# Mutating a minibinder against a bacterial ASCH domain protein

An arginine sits on a loop of the target, a bacterial ASCH domain-containing protein, in a site otherwise rich in leucine and phenylalanine. Facing it is a 94-residue helical minibinder. All structures and outcomes here are computed rather than measured, with each mutation's effect inferred from a predicted interface.

Target sequence: MVAYSFNPIFGDQVSELRKLQTVRADRRRHAAPGERIQLYTGMRTRHCRKLVDPDPVCKSVVPITILLVGSPHLDFIGSIVVDGERLHLEEMEAFAKADGFAIEHVGDWKHRALGIPGSARFNMGMFWKEHHGDGVFHGWLIRWEPAP

Starting binder: MKLEELEKFIRKEIKKALKKVLKVLGIKLTDKEIEELMDEARSKGDKDFEKMRKNILKALDKAKTEEEKDKAFAQLAVYVGEFINKVLDLLERQ

Predicted complex (target, then binder):
């Protein structure tokens, strides 16, 4: 059985079934469609908490490529390709919301200080830079649904 | 900074970012083809898109403090991302 650990900022979103997907790097084994998965925050720490009970069912696992464009002047998500199909700008915004970066969940205070409208896509870009760095990320989009 | 220099700067930043995206997507284009697509994408932009560009030019020209520069570059990042998507949309229609 495959387990996924989440940053605490996603904990409530996952447990309340508002976040039903995650993007992960390649590893020896991801879930397969139809397989039960375990979702935690703080996995392998004293703060470990199981987020969903009963264990949800993996719905899909597809390849994803995310490009974070970085330069001395610019940082932004330049493209998201899901299962070989490029997301258009509005689809990238919807994707970022689905991935847990909606302003109502994670805030926009850094965007406000910069004088630009907050967006889920920009929240995701800042998180991505911190955790994955600039450039191309190749990985897997895992989506699940509640157990029947 | 002169308006012409700022225009060249913005175009250069768009082209650099576009080349990174095209490489990831496996799309091979000559410099001439890239320039032509950028020209077409800009010409097909609506008044709001052109207003974004004009506002960025003003912001870059007027920025004095580091805070003002950071704000101008954040606006530029929004514009560059939208510009690239317009180019990619044009490619998909062909």
């Amino acid at each position: 059985m495959v387990a996924y650990s989440f940053n605490p900022i996603f904990g409530d979103q996952v447990s309340e079934l508002r976040k039903l997907q995650t993007v992960r790097a390649d590893r020896r084994r991801h879930a397969a469609p139809g397989e039960r998965i375990q979702l935690y925050t703080g996995m392998r720490t004293r703060h470990c908490r199981k987020l969903v009970d009963p264990d949800p069912v993996c719905k899909s696992v597809v390849p994803i490529t995310i490009l974070l464009v970085g330069s001395p002047h610019l940082d932004f998500i330049g493209s998201i390709v899901v299962d070989g199909e490029r997301l258009h700008l509005e689809e990238m915004e919807a994707f970022a919301k689905a991935d847990g970066f909606a302003i109502e969940h994670v805030g926009d205070w850094k965007h406000r200080a910069l004088g630009i409208p907050g967006s889920a896509r920009f929240n995701m870009g800042m998180f991505w830079k911190e955790h994955h760095g600039d450039g191309v990320f190749h990985g897997w989009l895992i989506r699940w649904e509640p157990a029947p | 900074m002169k308006l012409e220099e700022l225009e060249k700067f913005i175009r250069k930043e768009i082209k650099k970012a576009l080349k990174k995206v095209l490489k990831v997507l496996g799309i091979k284009l000559t410099d001439k083809e890239i320039e032509e697509l950028m020209d077409e994408a800009r010409s097909k932009g609506d008044k709001d898109f052109e207003k974004m560009r004009k506002n960025i030019l003003k912001a870059l020209d007027k920025a004095k403090t580091e805070e003002e520069k950071d704000k101008a570059f954040a606006q530029l990042a929004v514009y560059v991302g939208e510009f690239i998507n317009k180019v990619l949309d044009l490619l998909e229609r062909q």

The arginine is the target's R86, and the binder's helix 4 meets it with N85, L88, D89 and E92. Helix 1 lies across the target's L67, F76 and G78. Each variant is made from, and compared with, the best design so far, called the reference. All mutations are in the binder.

1. G81I/E92W enlarges two residues on helix 4: G81, which grazes the target's F76, and E92, which forms a salt bridge with its R86. With these in place, predicted binding is far weaker than for the reference. No reliable complex emerges. Isoleucine may not fit where glycine did, and tryptophan cannot replace the negative charge, so either could be responsible.

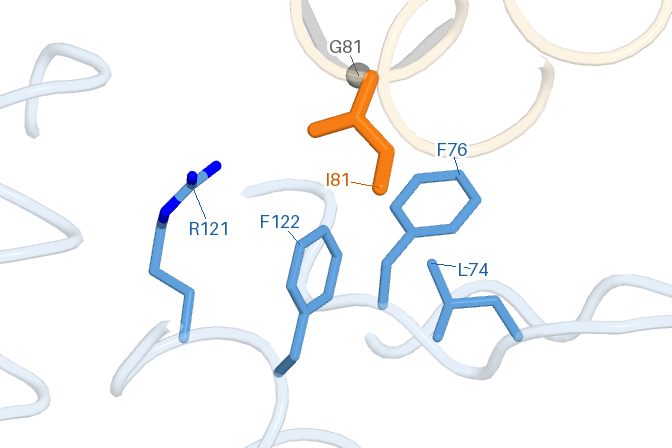
G81I, with the old residue gray, the new one orange and the target's L74, F76, R121 and F122 blue. These views use one predicted model apiece and draw its polar contacts as dashes; the discussion ignores those that don't recur across predictions.

2. V21K/V24M changes helix 1, where V21 rests on the target's L67 and G78, and V24 on its L67 and V136. As for this pair, the binder ends up binding far worse in the prediction. Its placement becomes uncertain. Burying lysine's charge against a nonpolar strand is probably costly, and methionine may crowd the same patch.

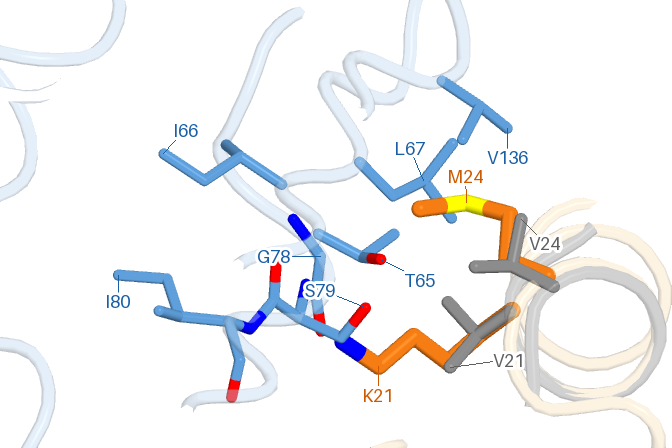
V21K/V24M overlaid on the reference pose, near the target's L67, G78 and V136.

3. F9K/E92K puts lysines in place of F9, which touches the target's H73, and E92, the partner of its R86. Were the binder to take on both, the predicted result would be a large loss of binding. There is no trustworthy pose to inspect, but the charge reversal at 92 could turn attraction to the arginine into repulsion.

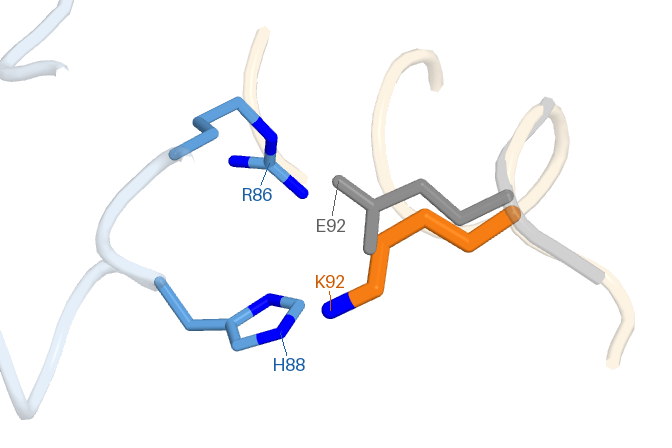
E92K overlaid on the reference pose, beside the target's R86 and H88.

4. A17I/L88R replaces A17, which lies against the target's F76, and L88, which leans on its R86. This variant is predicted to bind much less strongly. It finds no convincing position on the target. Isoleucine may need more room than helix 1 has here, while the new arginine would bring two positive charges together.

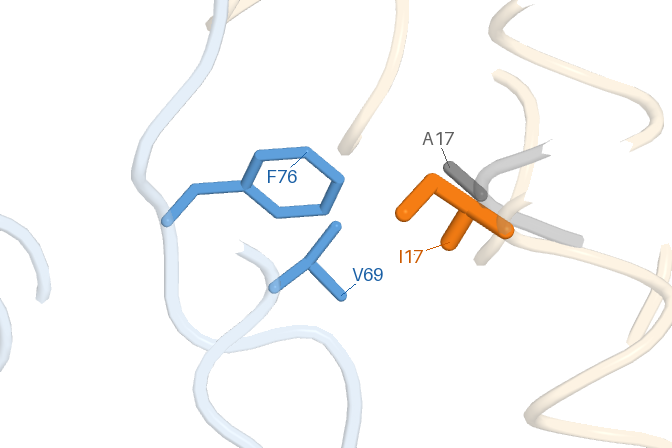
A17I overlaid on the reference pose, with the target's V69 and F76.

5. V24A/N85Q trims V24, which contacts the target's L67 and V136, and lengthens N85, which hydrogen-bonds to its R86 and touches its L89. With these in place, modelled binding is far stronger, and this becomes the reference. A24 still touches the target's L67. Q85 keeps the asparagine's contacts and adds a hydrogen bond to the backbone of the target's G78. Meanwhile, the binder's A77 takes over from V80 against the target's L74. Glutamine's extra carbon plausibly lets its amide reach the strand, although the smaller residue at 24 may also help the helices settle.

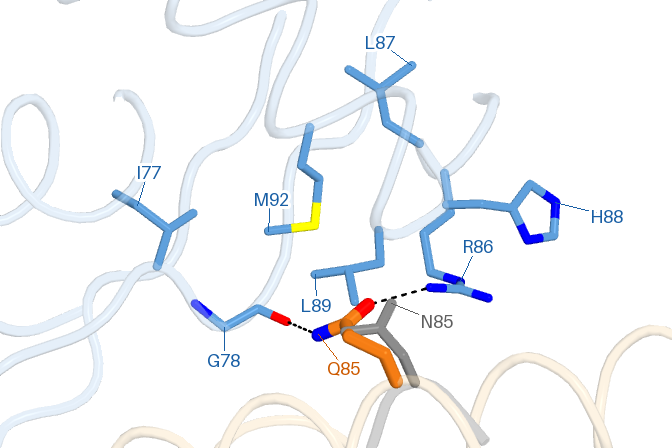
N85Q among the target's G78, R86, L89 and M92.

6. F9K/E82K alters F9, which now has no consistent target contact, and E82, which lies on the target's L89. As for these mutations, the binder ends up with worse predicted binding. K9 makes no lasting contact and K82 only brushes that leucine. The binder's V80 loses the target's F76, though Q85 gains its M92. A lysine close to the target's positive R121 may be the problem.

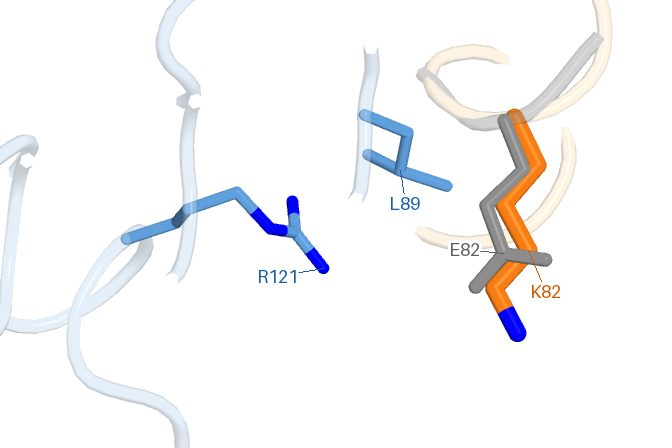
E82K beside the target's L89 and R121.

7. A74L/D89N changes two helix 4 residues: A74 touches the target's L114, while D89 makes a salt bridge to its R86 and a hydrogen bond to its H88. Were the binder to adopt these, the expected result would be a large loss of binding. The complex is too uncertain to read. Leucine might overfill the alanine's space, and asparagine keeps aspartate's shape but gives up its charge.

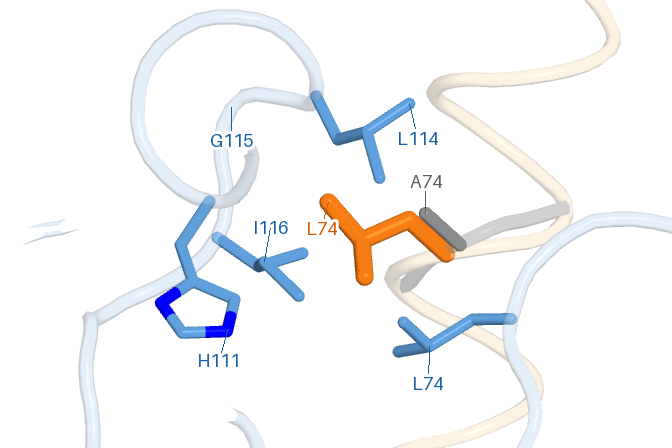
A74L overlaid on the reference pose, near the target's L114, G115 and I116.

8. V80I/K86Y modifies V80, which sits against the target's F76, and K86, which has no stable target contact. This variant is predicted to bind more strongly, and it becomes the reference. I80 stays on the phenylalanine, and Y86 likewise has no regular partner on the target. The binder's Q85 picks up the target's M92, while E92 loses a hydrogen bond to its H88. Isoleucine may fill the space beside the ring better, but an indirect benefit from tyrosine cannot be excluded.

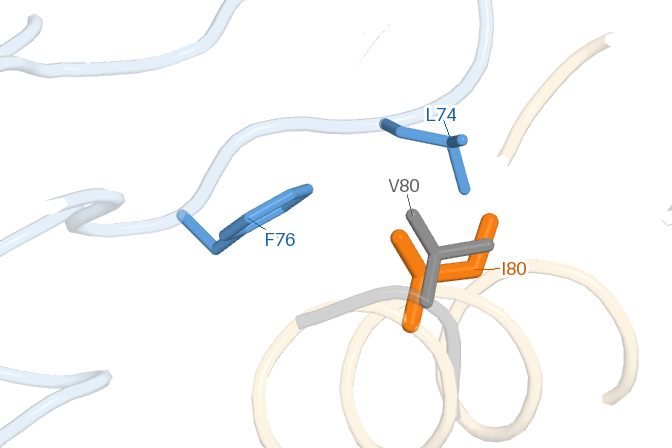
V80I next to the target's L74 and F76.

9. K20A/E92K shortens K20, which skims the target's L67, V69 and G70, and reverses the charge of E92, still paired with its R86. With these in place, computed binding is far weaker than for the reference. No dependable pose results. Every variant that replaces E92 has fared badly, which suggests its salt bridge matters, though each carried a second mutation.

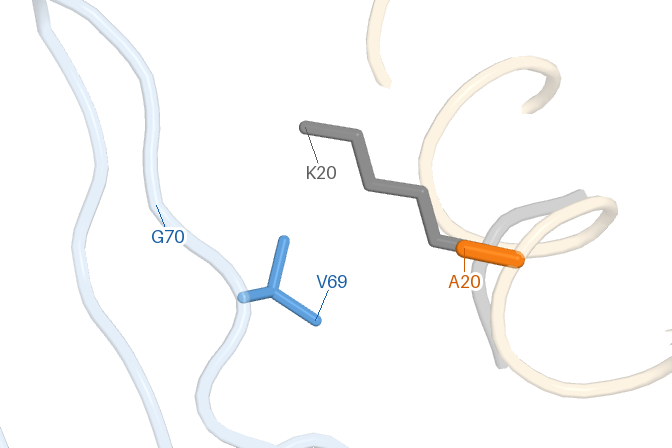
K20A overlaid on the reference pose, beside the target's V69 and G70.

10. F9W/E82L swaps F9, still without a steady partner, and E82, which in this reference both touches the target's L89 and forms a salt bridge with its R121. As for this pair, the binder is expected to end up binding far worse. The prediction does not settle on an arrangement. Leucine could supply nonpolar contact at 82 but no salt bridge, and the bulky tryptophan may carry its own cost.

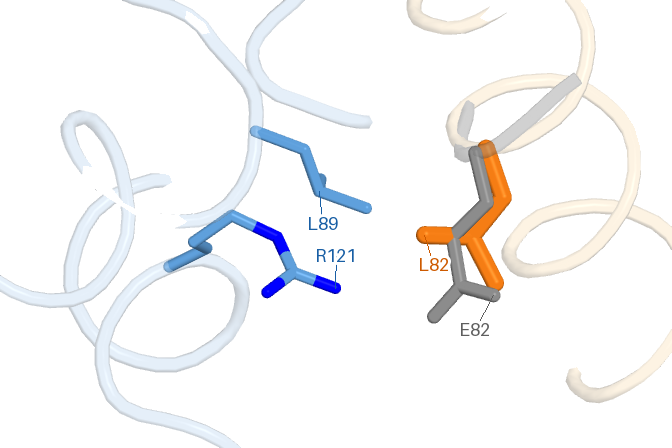
E82L overlaid on the reference pose, with the target's L89 and R121.

11. L25R/Q85N replaces L25, which rests on the target's R86, and shortens Q85, which hydrogen-bonds to its G78 and R86 and touches its L89 and M92. Were the binder to take these on, predicted binding would fall sharply. No credible complex forms. Asparagine probably falls short of the target's backbone, as it did at the start, and arginine at 25 would face a like charge.

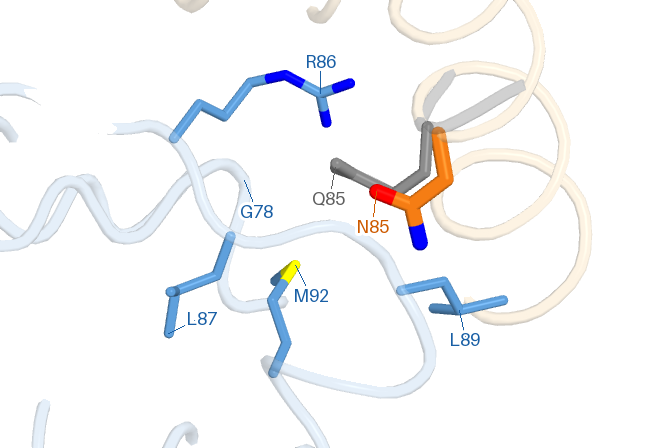
Q85N overlaid on the reference pose, among the target's G78, R86, L89 and M92.

12. F73D/Q75S puts small polar residues in place of F73, which lies on the target's H73, and Q75, which meets its I116. This variant probably binds much less strongly, according to the prediction. D73 hardly reaches the histidine, and S75 holds no steady contact. Both side chains seem too short to cover these target loops.

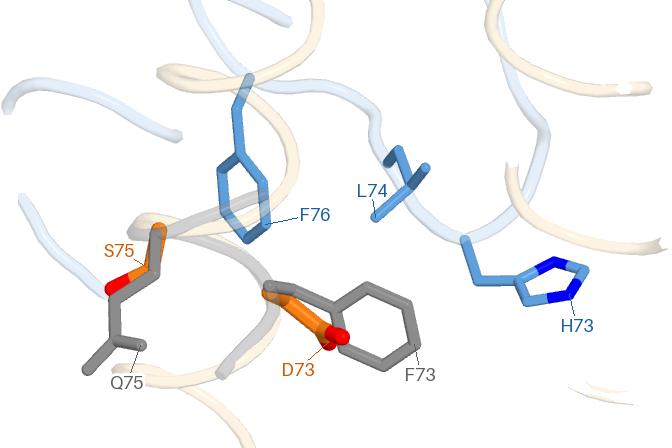
F73D/Q75S near the target's H73, L74 and F76, with the old binder overlaid on the new pose.

13. D39E/E82V changes D39, on helix 2 with no regular target contact, and E82, the partner of the target's L89 and R121. With these in place, predicted binding is far weaker than for the reference. E39 stays out of contact, and the binder's V21 loses the target's G78. V82 still touches the leucine but forms no salt bridge, which suggests that nonpolar contact alone is not enough here.

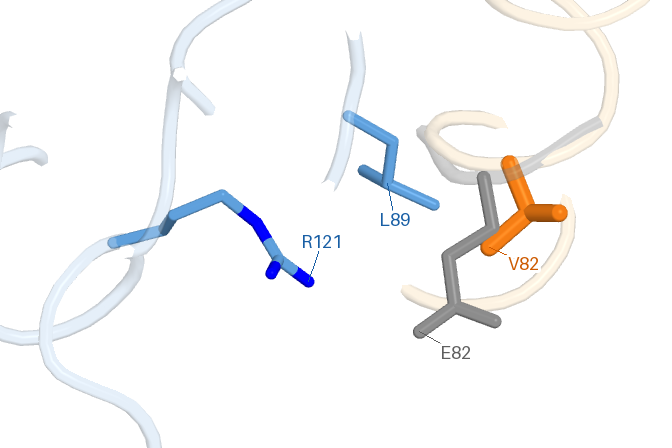
E82V beside the target's L89 and R121.

14. E13K/A77F reverses the charge of E13, which just reaches the target's L74, and enlarges A77, which sits against that same leucine. As for these mutations, the binder ends up with far worse computed binding. Its position is unresolved. A phenyl ring in an alanine's space could wedge the proteins apart, although the lysine may contribute too.

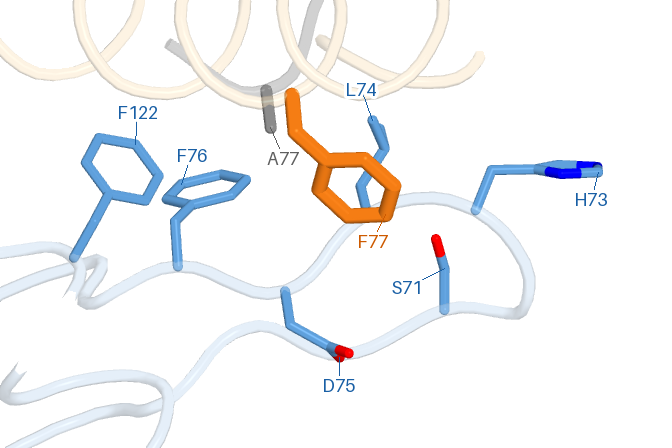
A77F overlaid on the reference pose, near the target's H73, L74, F76 and F122.

15. L25F/E82R alters L25, in contact with the target's R86, and E82, which meets its L89 and R121. Were the binder to take on both, the expected result would be a large loss of binding. F25 spreads over the target's S79, V81 and R86, but R82 has no salt bridge and only grazes its L89. The binder's V21 also loses the target's G78. Any benefit from the ring is probably outweighed by setting arginine against arginine.

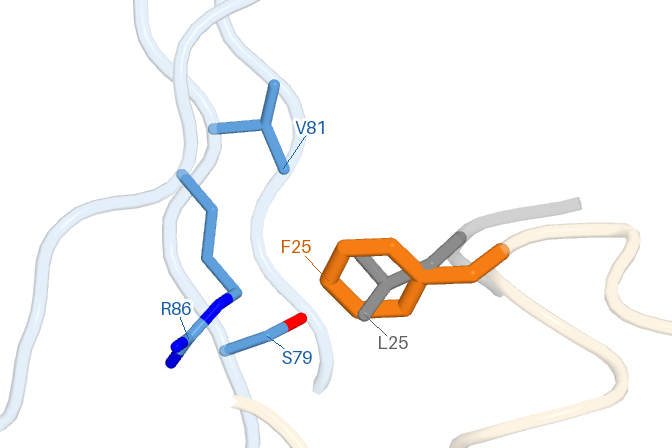
L25F with the target's S79, V81 and R86.

16. G81V/L88D replaces G81, lightly touching the target's F76, and L88, lying along its R86. This variant is predicted to bind much less strongly. No reliable pose is available. Like isoleucine earlier, valine may be too large for position 81. Aspartate might seem a natural partner for arginine, but it sacrifices leucine's nonpolar surface and adds another acid beside the binder's D89 and E92.

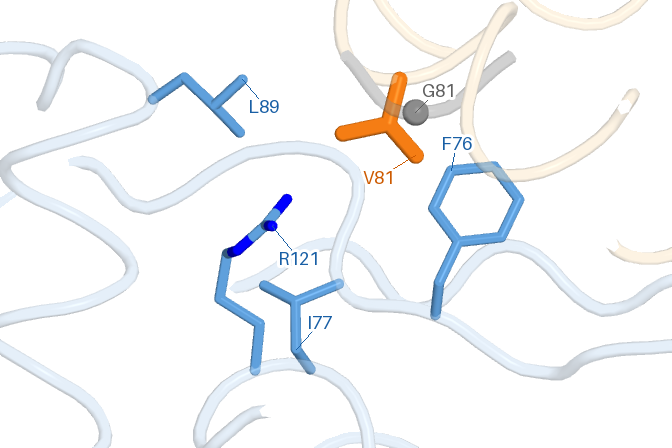
G81V overlaid on the reference pose, near the target's F76, I77, L89 and R121.

The best design overall is variant 8, which carries V24A/V80I/N85Q/K86Y. Its interface is confidently modelled, and its predicted binding is far better than that of the starting binder.

Final binder: MKLEELEKFIRKEIKKALKKVLKALGIKLTDKEIEELMDEARSKGDKDFEKMRKNILKALDKAKTEEEKDKAFAQLAVYIGEFIQYVLDLLERQ

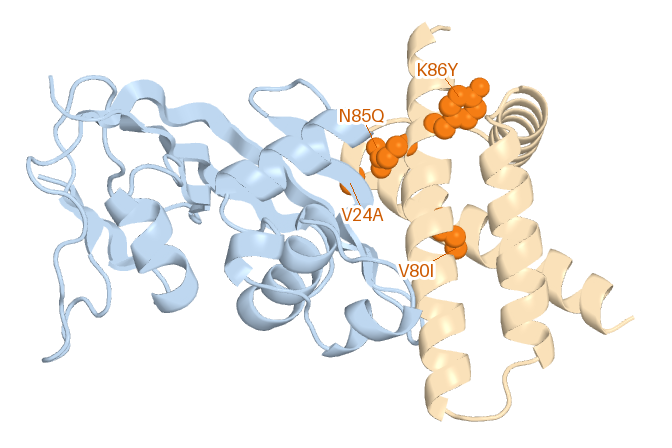
The final complex, with the target pale blue, the binder pale orange and the side chains changed by V24A/V80I/N85Q/K86Y as orange spheres.

What does this target want from a binder? Because the mutations came in pairs, preferences at single positions remain inferences. The predictions favor a helix 4 that answers the target's arginines with acids: D89 and E92 for its R86, and E82 for its R121. The binder's L25 and L88 add nonpolar contact with the first of those arginines, and glutamine at 85 is long enough to bond to both it and the backbone of the target's G78.

Around these polar contacts, the predictions favor closely fitted hydrophobic side chains. The binder's I80 and I84 cover the target's F76, L76 and A77 meet its L74, V78 meets its I116 and F122, and F73 lies on its H73. From helix 1, V21 and A24 rest on the target's L67. The changes to avoid appear to be added bulk at the binder's small residues A17, A74, A77 and G81, charge in place of its nonpolar contacts, and any neutral or positive replacement for the acids that face the arginines.